Engineer: The target is a CBM-cenC domain-containing protein from Metabacillus indicus, possibly just one domain of it: MQIVNRIVNGSFEEGVVAPDSLPSPWLGVRSGVYEGIGHTGKRFGILGTGDNSFICQYVDVNAGESFEFKASMAADSNPSEPRPSATIYILISYYNDSFEFLGYGLKTFIAYDNLTSYSPSKTWSQIYAVTTTAPPGTTKALVLINKLAPIEYFEAPILIDDVMLTTYQIYNSEN

The starting binder is a nanobody: DVQLQASGGGSVQAGGSLRLSCVASQNILSFFEMGWYRQVPGSQRERVALIEFSRALYAGSVEGRFTISRDNAKNSIYLQMNNLKPEDSAVYYCRAGSFDSYWGQGTQVTVSS

A model of the two together, with the target as the first chain:
Amino acid sequence: MQIVNRIVNGSFEEGVVAPDSLPSPWLGVRSGVYEGIGHTGKRFGILGTGDNSFICQYVDVNAGESFEFKASMAADSNPSEPRPSATIYILISYYNDSFEFLGYGLKTFIAYDNLTSYSPSKTWSQIYAVTTTAPPGTTKALVLINKLAPIEYFEAPILIDDVMLTTYQIYNSEN
Amino acid sequence: DVQLQASGGGSVQAGGSLRLSCVASQNILSFFEMGWYRQVPGSQRERVALIEFSRALYAGSVEGRFTISRDNAKNSIYLQMNNLKPEDSAVYYCRAGSFDSYWGQGTQVTVSS
């Protein structure tokens, strides 16, 4: 029995670093990859300030599965010069092959200013949740991390690393 | 090792204009965010304008009057300040980066009524 992660490139360590684009299979708006001290490795995703900003990924899943969602997240902030984080929604949406919505696996949020400041110690908050069971007909999930657009445009950029959507799988050694 | 050289401050009468410049020692495309801050003696340094990814963001008190811009070929950002008011008087600083903050030396802006 082995834990299987359905997120591809959840650590952002693969592909090119670009501050305004994402490596495949990540999609997003006002988001990119930055180099620095990650939760692991030297790269992490970043969501920009001033408007809603998100990253997302479609993953293959099966009906009857449930998942543990994990992500490491931080605000581009320092307690000596604080910059609040906006509200962040985390959604996992189940779909069939025709992309018909079948329900949420996860619908949660991180409240305003409720992430650790990355500086000075390069600290990260660990976000953890368990999804509902994928309903009959499910073949896909959309994993979405979305920073909302507050009225104030100087809220902190959001750092994201080590995104995981895990379940158990039994492997046959002959495969 | 990033160095920022800010310039362009001075004295003007209310309603006047100034243009601040900040030249970086390295390619400014390597920074996620750059911006202008200002500080009045006895107060905290406040954010005036930021530029991320090509988006400009402004404090409400300066929106419509100030414009931040970048010139990648000259490795510089600018702050065009129009219709200046006495309350805009401050030391202005440029900043580059995210948490490894790099600050320019301040440049004084004084607006007389």

How does it sit, numbering each chain sequentially rather than by an antibody scheme?

Analyst: All structures and binding effects here, however plausible, are predictions and not measurements. In the binder's CDR1, F32 rests against target Y34, I46 and P157, while E33 forms a salt bridge with target R83. CDR2 spreads across target P19, R30, T49 and F154, with framework R47 also reaching F154. In CDR3, F99 lies against the target and D100 pairs with target K122.

Engineer: What does L57S/Y58S do in CDR2?

Analyst: L57 contacts target T49, G50 and Y153, and Y58 grazes target F154. The variant ranks far lower, with no reliable pose. Serines probably cover these loops poorly, though the two effects cannot be separated.

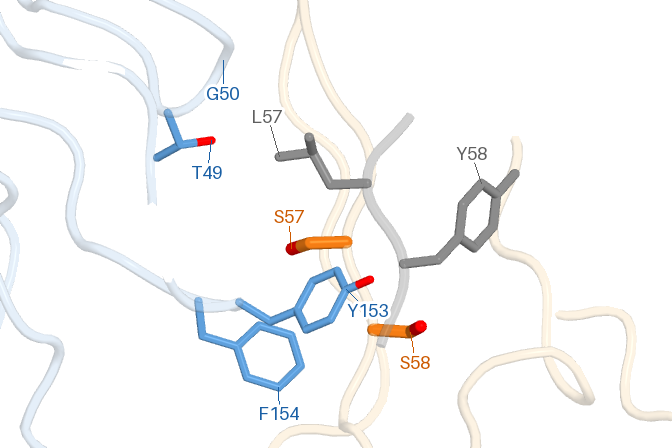
L57S/Y58S beside target T49, G50, Y153 and F154, with old side chains gray, new ones orange and target residues blue. The close-ups each come from a single predicted structure, whose polar contacts are dashed; a bond that most other predictions lack is treated as absent in the text.

Engineer: And S30L/E52Y?

Analyst: S30 in CDR1 brushes target Y34, while E52 in CDR2 hydrogen-bonds to target T49. The predicted effect is strongly negative, and the binder's placement becomes uncertain. Tyrosine may crowd the T49 loop, but leucine could contribute.

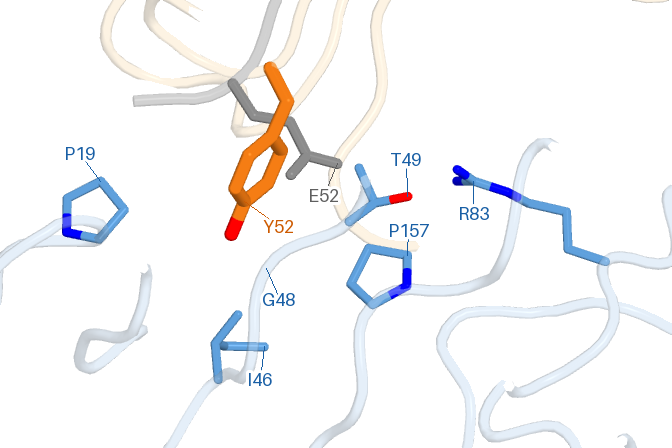
E52Y near target G48, T49 and R83.

Engineer: What about E33D alone?

Analyst: This shortens the CDR1 side chain that pairs with target R83. Predicted affinity is much lower, and no dependable pose emerges. Since the charge is unchanged, the salt bridge probably needs glutamate's extra reach.

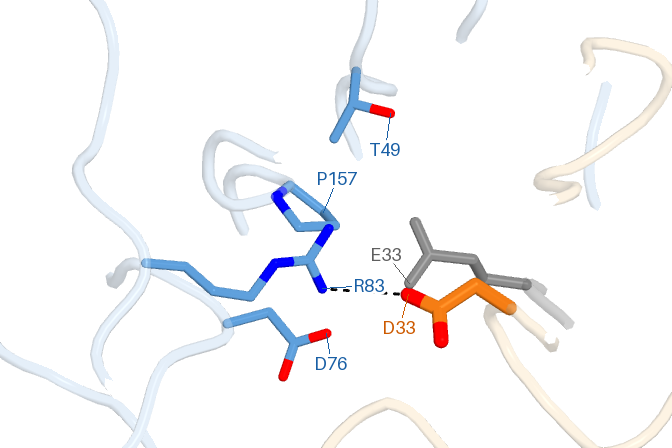
E33D with target T49, D76, R83 and P157.

Engineer: How does R55K/Y58F fare in CDR2?

Analyst: R55 hydrogen-bonds to the target's T49 backbone and lies against the similarly charged target R30; Y58 skims target F154. The variant ranks lower. K55 contacts target G50, F58 stays peripheral, and binder L57 leaves target T49. Losing those T49 contacts may outweigh new framework contacts with target E81, though neither substitution is isolated.

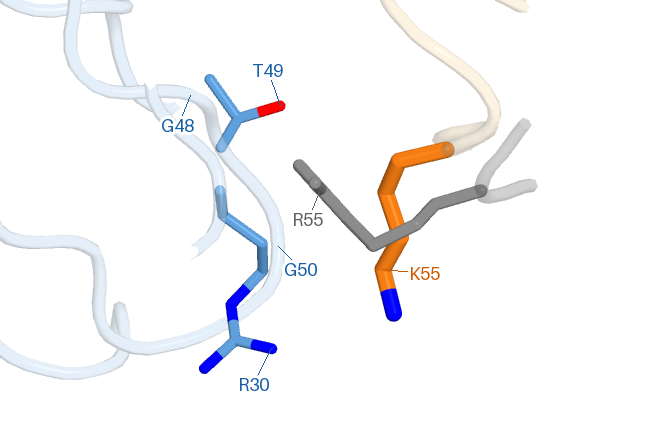
R55K beside target R30, T49 and G50.

Engineer: What happens with S98K/F99K in CDR3?

Analyst: S98 has no persistent partner, while F99 touches target D76, Y118 and L159. The pair is predicted to be very harmful, leaving the pose unresolved. Two added positive charges near target K122 may be unfavorable.

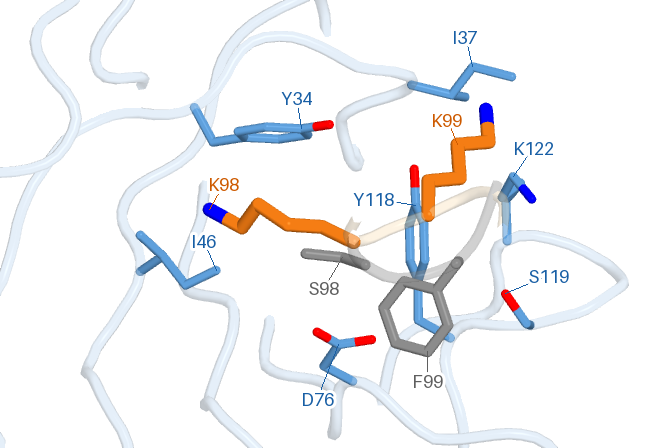
S98K/F99K laid onto the earlier design's pose, near target D76, Y118 and K122.

Engineer: And R55T/F99Y?

Analyst: These replace the arginine beside target R30 and the ring against target D76, Y118 and L159. The variant comes out ahead in the prediction and becomes the best design so far. T55 only brushes target R30 and G50. Y99 hydrogen-bonds to the target's E35 backbone and contacts its G36, F44 and Y118, while binder R47 gains a salt bridge with target E81. Reduced repulsion, the new bonds, or both could explain it.

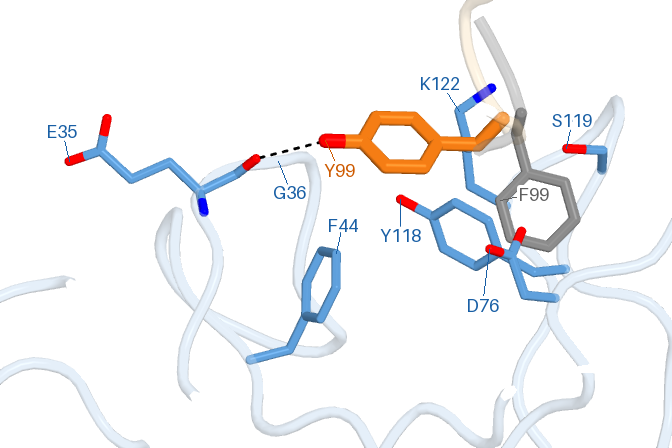
F99Y among target E35, G36, F44 and Y118.

Engineer: Keeping both, what does E52S do?

Analyst: E52 hydrogen-bonds to both the backbone and side chain of target T49. The predicted effect is positive, so serine is kept. It retains the backbone bond, and binder F32 gains target F44 and D76, although binder F53 leaves target P19 and D20 and binder R95 loses a salt bridge with target E81. A smaller side chain may let the neighboring loops settle more closely.

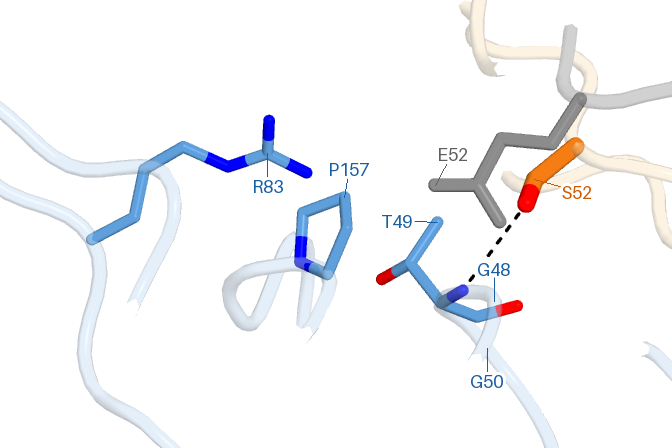
E52S beside target G48, T49 and G50.

Engineer: From there, what about F53K/D100N?

Analyst: F53 in CDR2 now nestles among target R30, S31, G32, Y34, I46 and G48, and D100 pairs with target K122. The variant ranks far lower and has no trustworthy pose. Placing lysine near target R30 and neutralizing the salt bridge could each be costly.

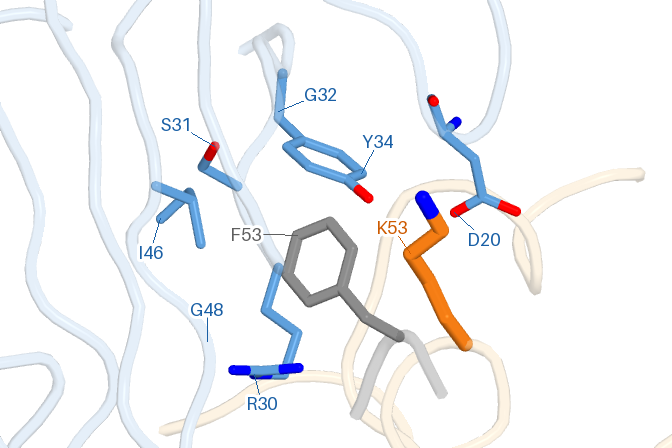
F53K laid onto the earlier design's pose, near target R30, Y34 and I46.

Engineer: How about F32I?

Analyst: F32 spans target Y34, F44, I46, D76 and P157. Predicted affinity is much lower with isoleucine. It misses F44 and D76, and binder S52 loses target T49. A short, branched side chain apparently cannot fill the space that a flat ring does.

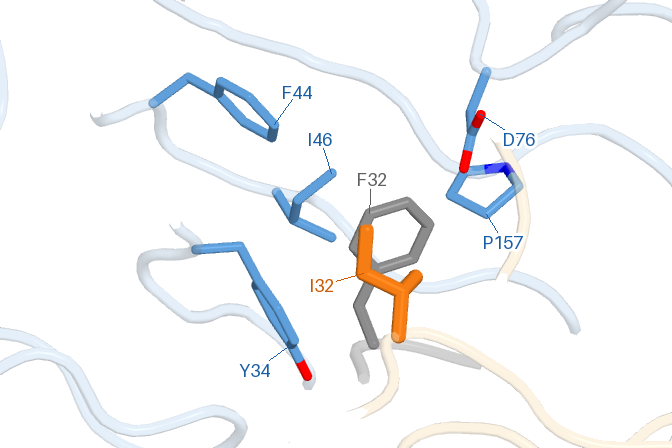
F32I among target Y34, F44, I46, D76 and P157.

Engineer: And E33Y?

Analyst: E33 pairs with target R83 but also sits near the acidic target D76. The substitution is predicted to be very harmful, with no clear placement for the binder. Losing the salt bridge and adding bulk probably outweigh any relief from repulsion.

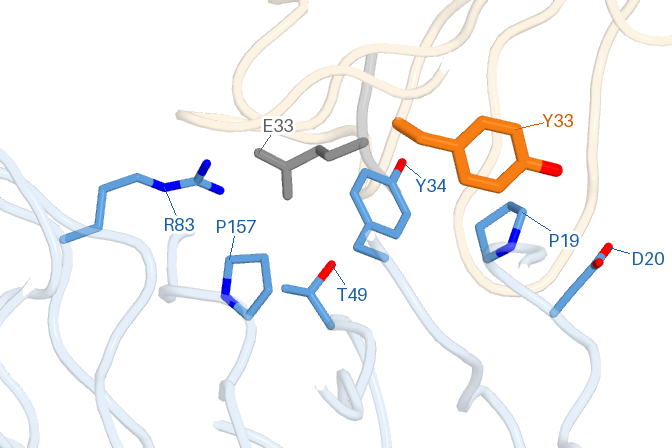
E33Y near target Y34, T49 and R83.

Engineer: What does F53L/Y99F give?

Analyst: F53 occupies the patch around target G32 and Y34; Y99 touches target G36 and bonds through its backbone to target K122. The variant comes out far behind in the prediction. L53 shifts to target P19 and D20, while F99 contacts a patch including target F44 and D76, which binder F32 loses. Either substitution might disturb the central aromatic fit.

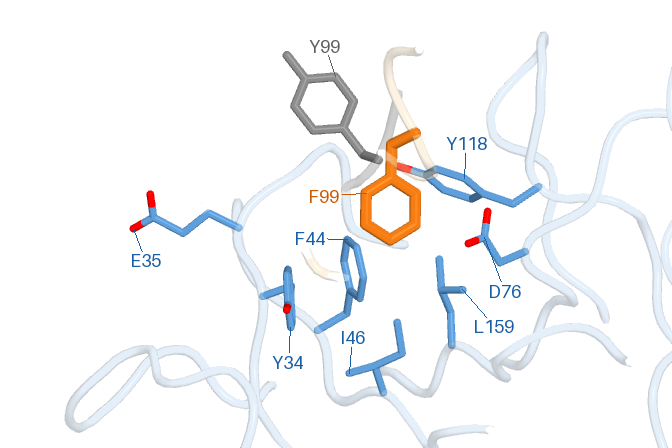
Y99F with target Y34, F44, D76 and Y118.

Engineer: What about E33R/S52R?

Analyst: E33 holds target R83, and S52 bonds to the target's T49 backbone. The predicted effect is strongly negative, and no convincing pose remains. Arginine at binder position 33 probably repels R83, and the other may be too large beside T49.

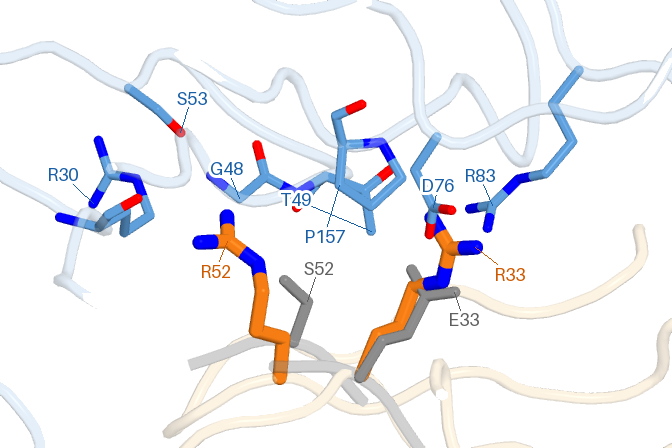
E33R/S52R laid onto the earlier design's pose, near target T49, D76 and R83.

Engineer: And F53N by itself?

Analyst: This removes the ring lying across target R30 to G32, Y34, I46 and G48. It ranks far lower. N53 contacts only target P19, binder L29 loses that same proline, and binder S52 lets go of target T49. The small polar amide seems unable to seat CDR2 as the ring does.

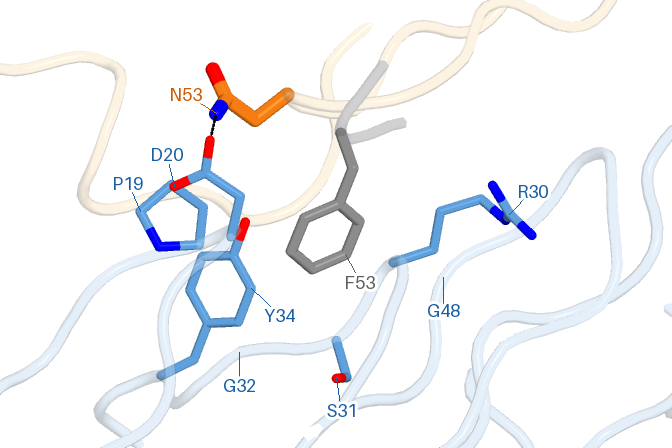
F53N near target P19, R30, G32 and Y34.

Engineer: How does F31I/Y99H compare?

Analyst: F31 in CDR1 grazes target Y34, and Y99 meets target G36 and K122. Predicted affinity is lower. I31 remains marginal, while H99 touches target Y118 and makes a backbone hydrogen bond to target S119. Binder F32 loses target F44 and D76, a plausible cost that cannot be assigned to either substitution.

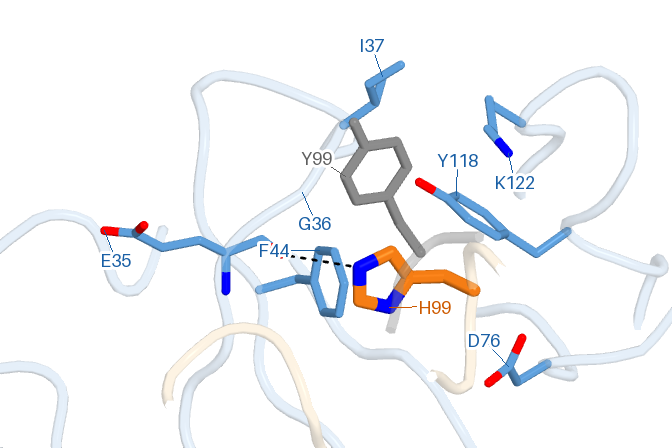
Y99H beside target G36, Y118 and K122.

Engineer: What happens with F32M/R95Q?

Analyst: F32 fills the patch around target Y34 and F44, and R95 in CDR3 sits near the similarly charged target R83. The pair comes out far behind in the prediction. M32 keeps only target Y34 and I46, Q95 has no lasting contact, and CDR2 loses contacts with target T49 and G50. Removing the ring is a likely cause, given F32I, but R95Q may contribute.

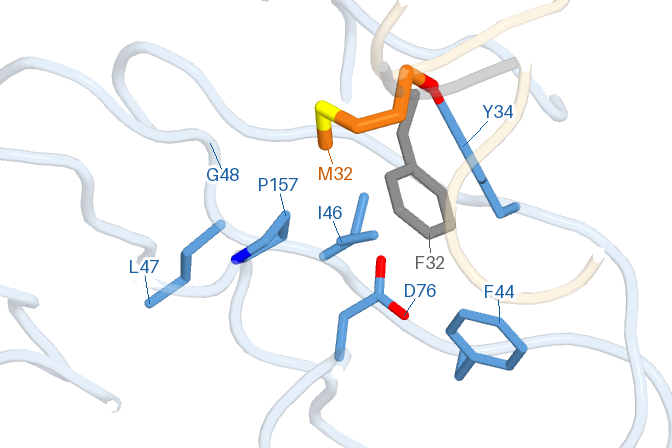
F32M among target Y34, F44, I46 and D76.

Engineer: And F32Y/G97D?

Analyst: F32 touches target D76 along with its hydrophobic neighbors, while G97 in CDR3 has no regular partner. The variant ranks higher, and both substitutions join the best design so far. Y32 preserves the ring contacts and hydrogen-bonds to D76. D97 makes no stable contact, but binder R95 trades its closeness to target R83 for a salt bridge with target E81. The new hydroxyl is an attractive explanation, although D97 could act indirectly.

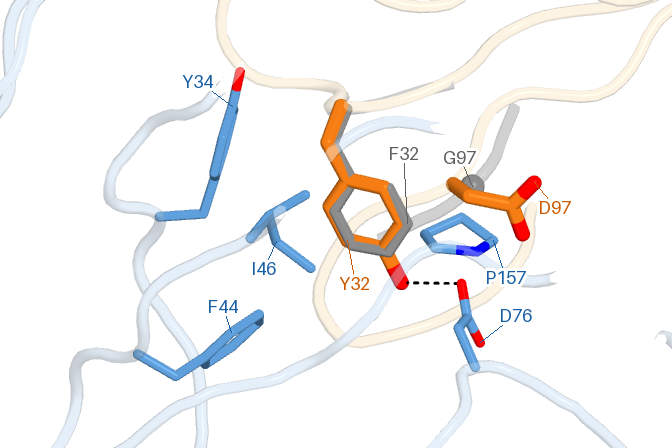
F32Y/G97D with target Y34, F44, I46, D76 and P157.

Engineer: On that background, what does Y99G do?

Analyst: Y99 now leans on target G36, I37 and K122. Removing its side chain is predicted to be helpful, and glycine is carried forward. G99 makes a backbone hydrogen bond to K122, and binder E33 gains one to target T49. The ring appears dispensable here, and glycine's flexibility may ease the fit.

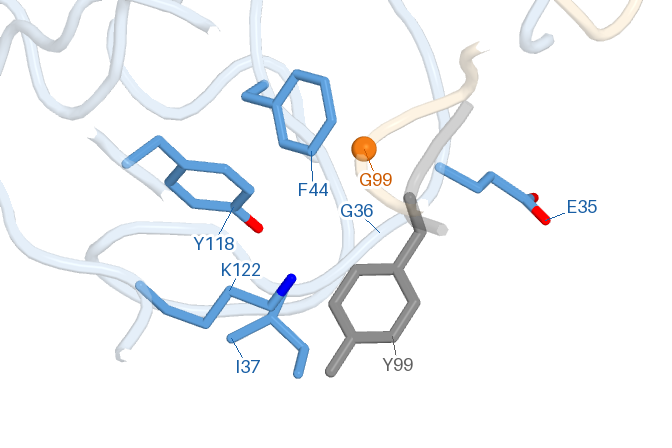
Y99G near target G36, I37 and K122.

Engineer: What about S30F?

Analyst: S30 only brushes target Y34. The predicted effect is negative, so serine stays. F30 makes similarly faint contact, and binder E33 loses its hydrogen bond to target T49. The added bulk may nudge CDR1 without offering anything in return.

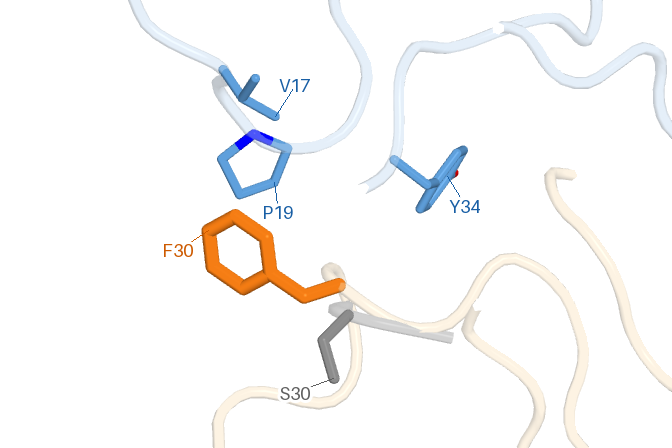
S30F beside target V17, P19 and Y34.

Engineer: Which design is best overall?

Analyst: The one carrying F32Y/E52S/R55T/G97D/F99G, which ranks far higher than the start and has a confidently predicted interface: DVQLQASGGGSVQAGGSLRLSCVASQNILSFYEMGWYRQVPGSQRERVALISFSTALYAGSVEGRFTISRDNAKNSIYLQMNNLKPEDSAVYYCRADSGDSYWGQGTQVTVSS

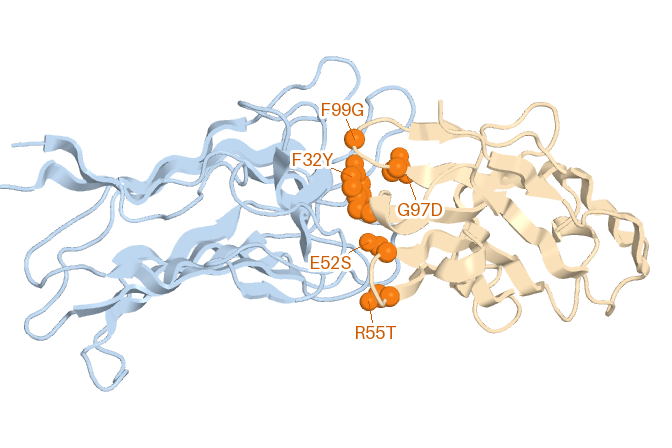
The whole final complex, with the target pale blue, the binder pale orange and side chains that differ from the start as orange spheres.

Engineer: So what does this target want from a binder?

Analyst: The predictions favor aromatic rings at binder positions 32 and 53, both against target Y34 and I46, with tyrosine at 32 also able to bond to target D76. They favor glutamate at binder position 33, with the charge and reach for target R83, and a small serine at 52 beside target T49. Glycine suits binder position 99, where the backbone is enough to engage target K122.

Threonine at binder position 55 and aspartate at 97 are supported only by paired substitutions. The same caution applies to keeping binder L57 against target G50 and F154, and binder R95 and D100 in salt bridges with target E81 and K122.

The predictions argue against nonaromatic replacements at binder positions 32 and 53, shortening or removing the acid at 33, and adding bulk at 30. Less directly, they discourage large side chains at 52 and lysines at 98 and 99.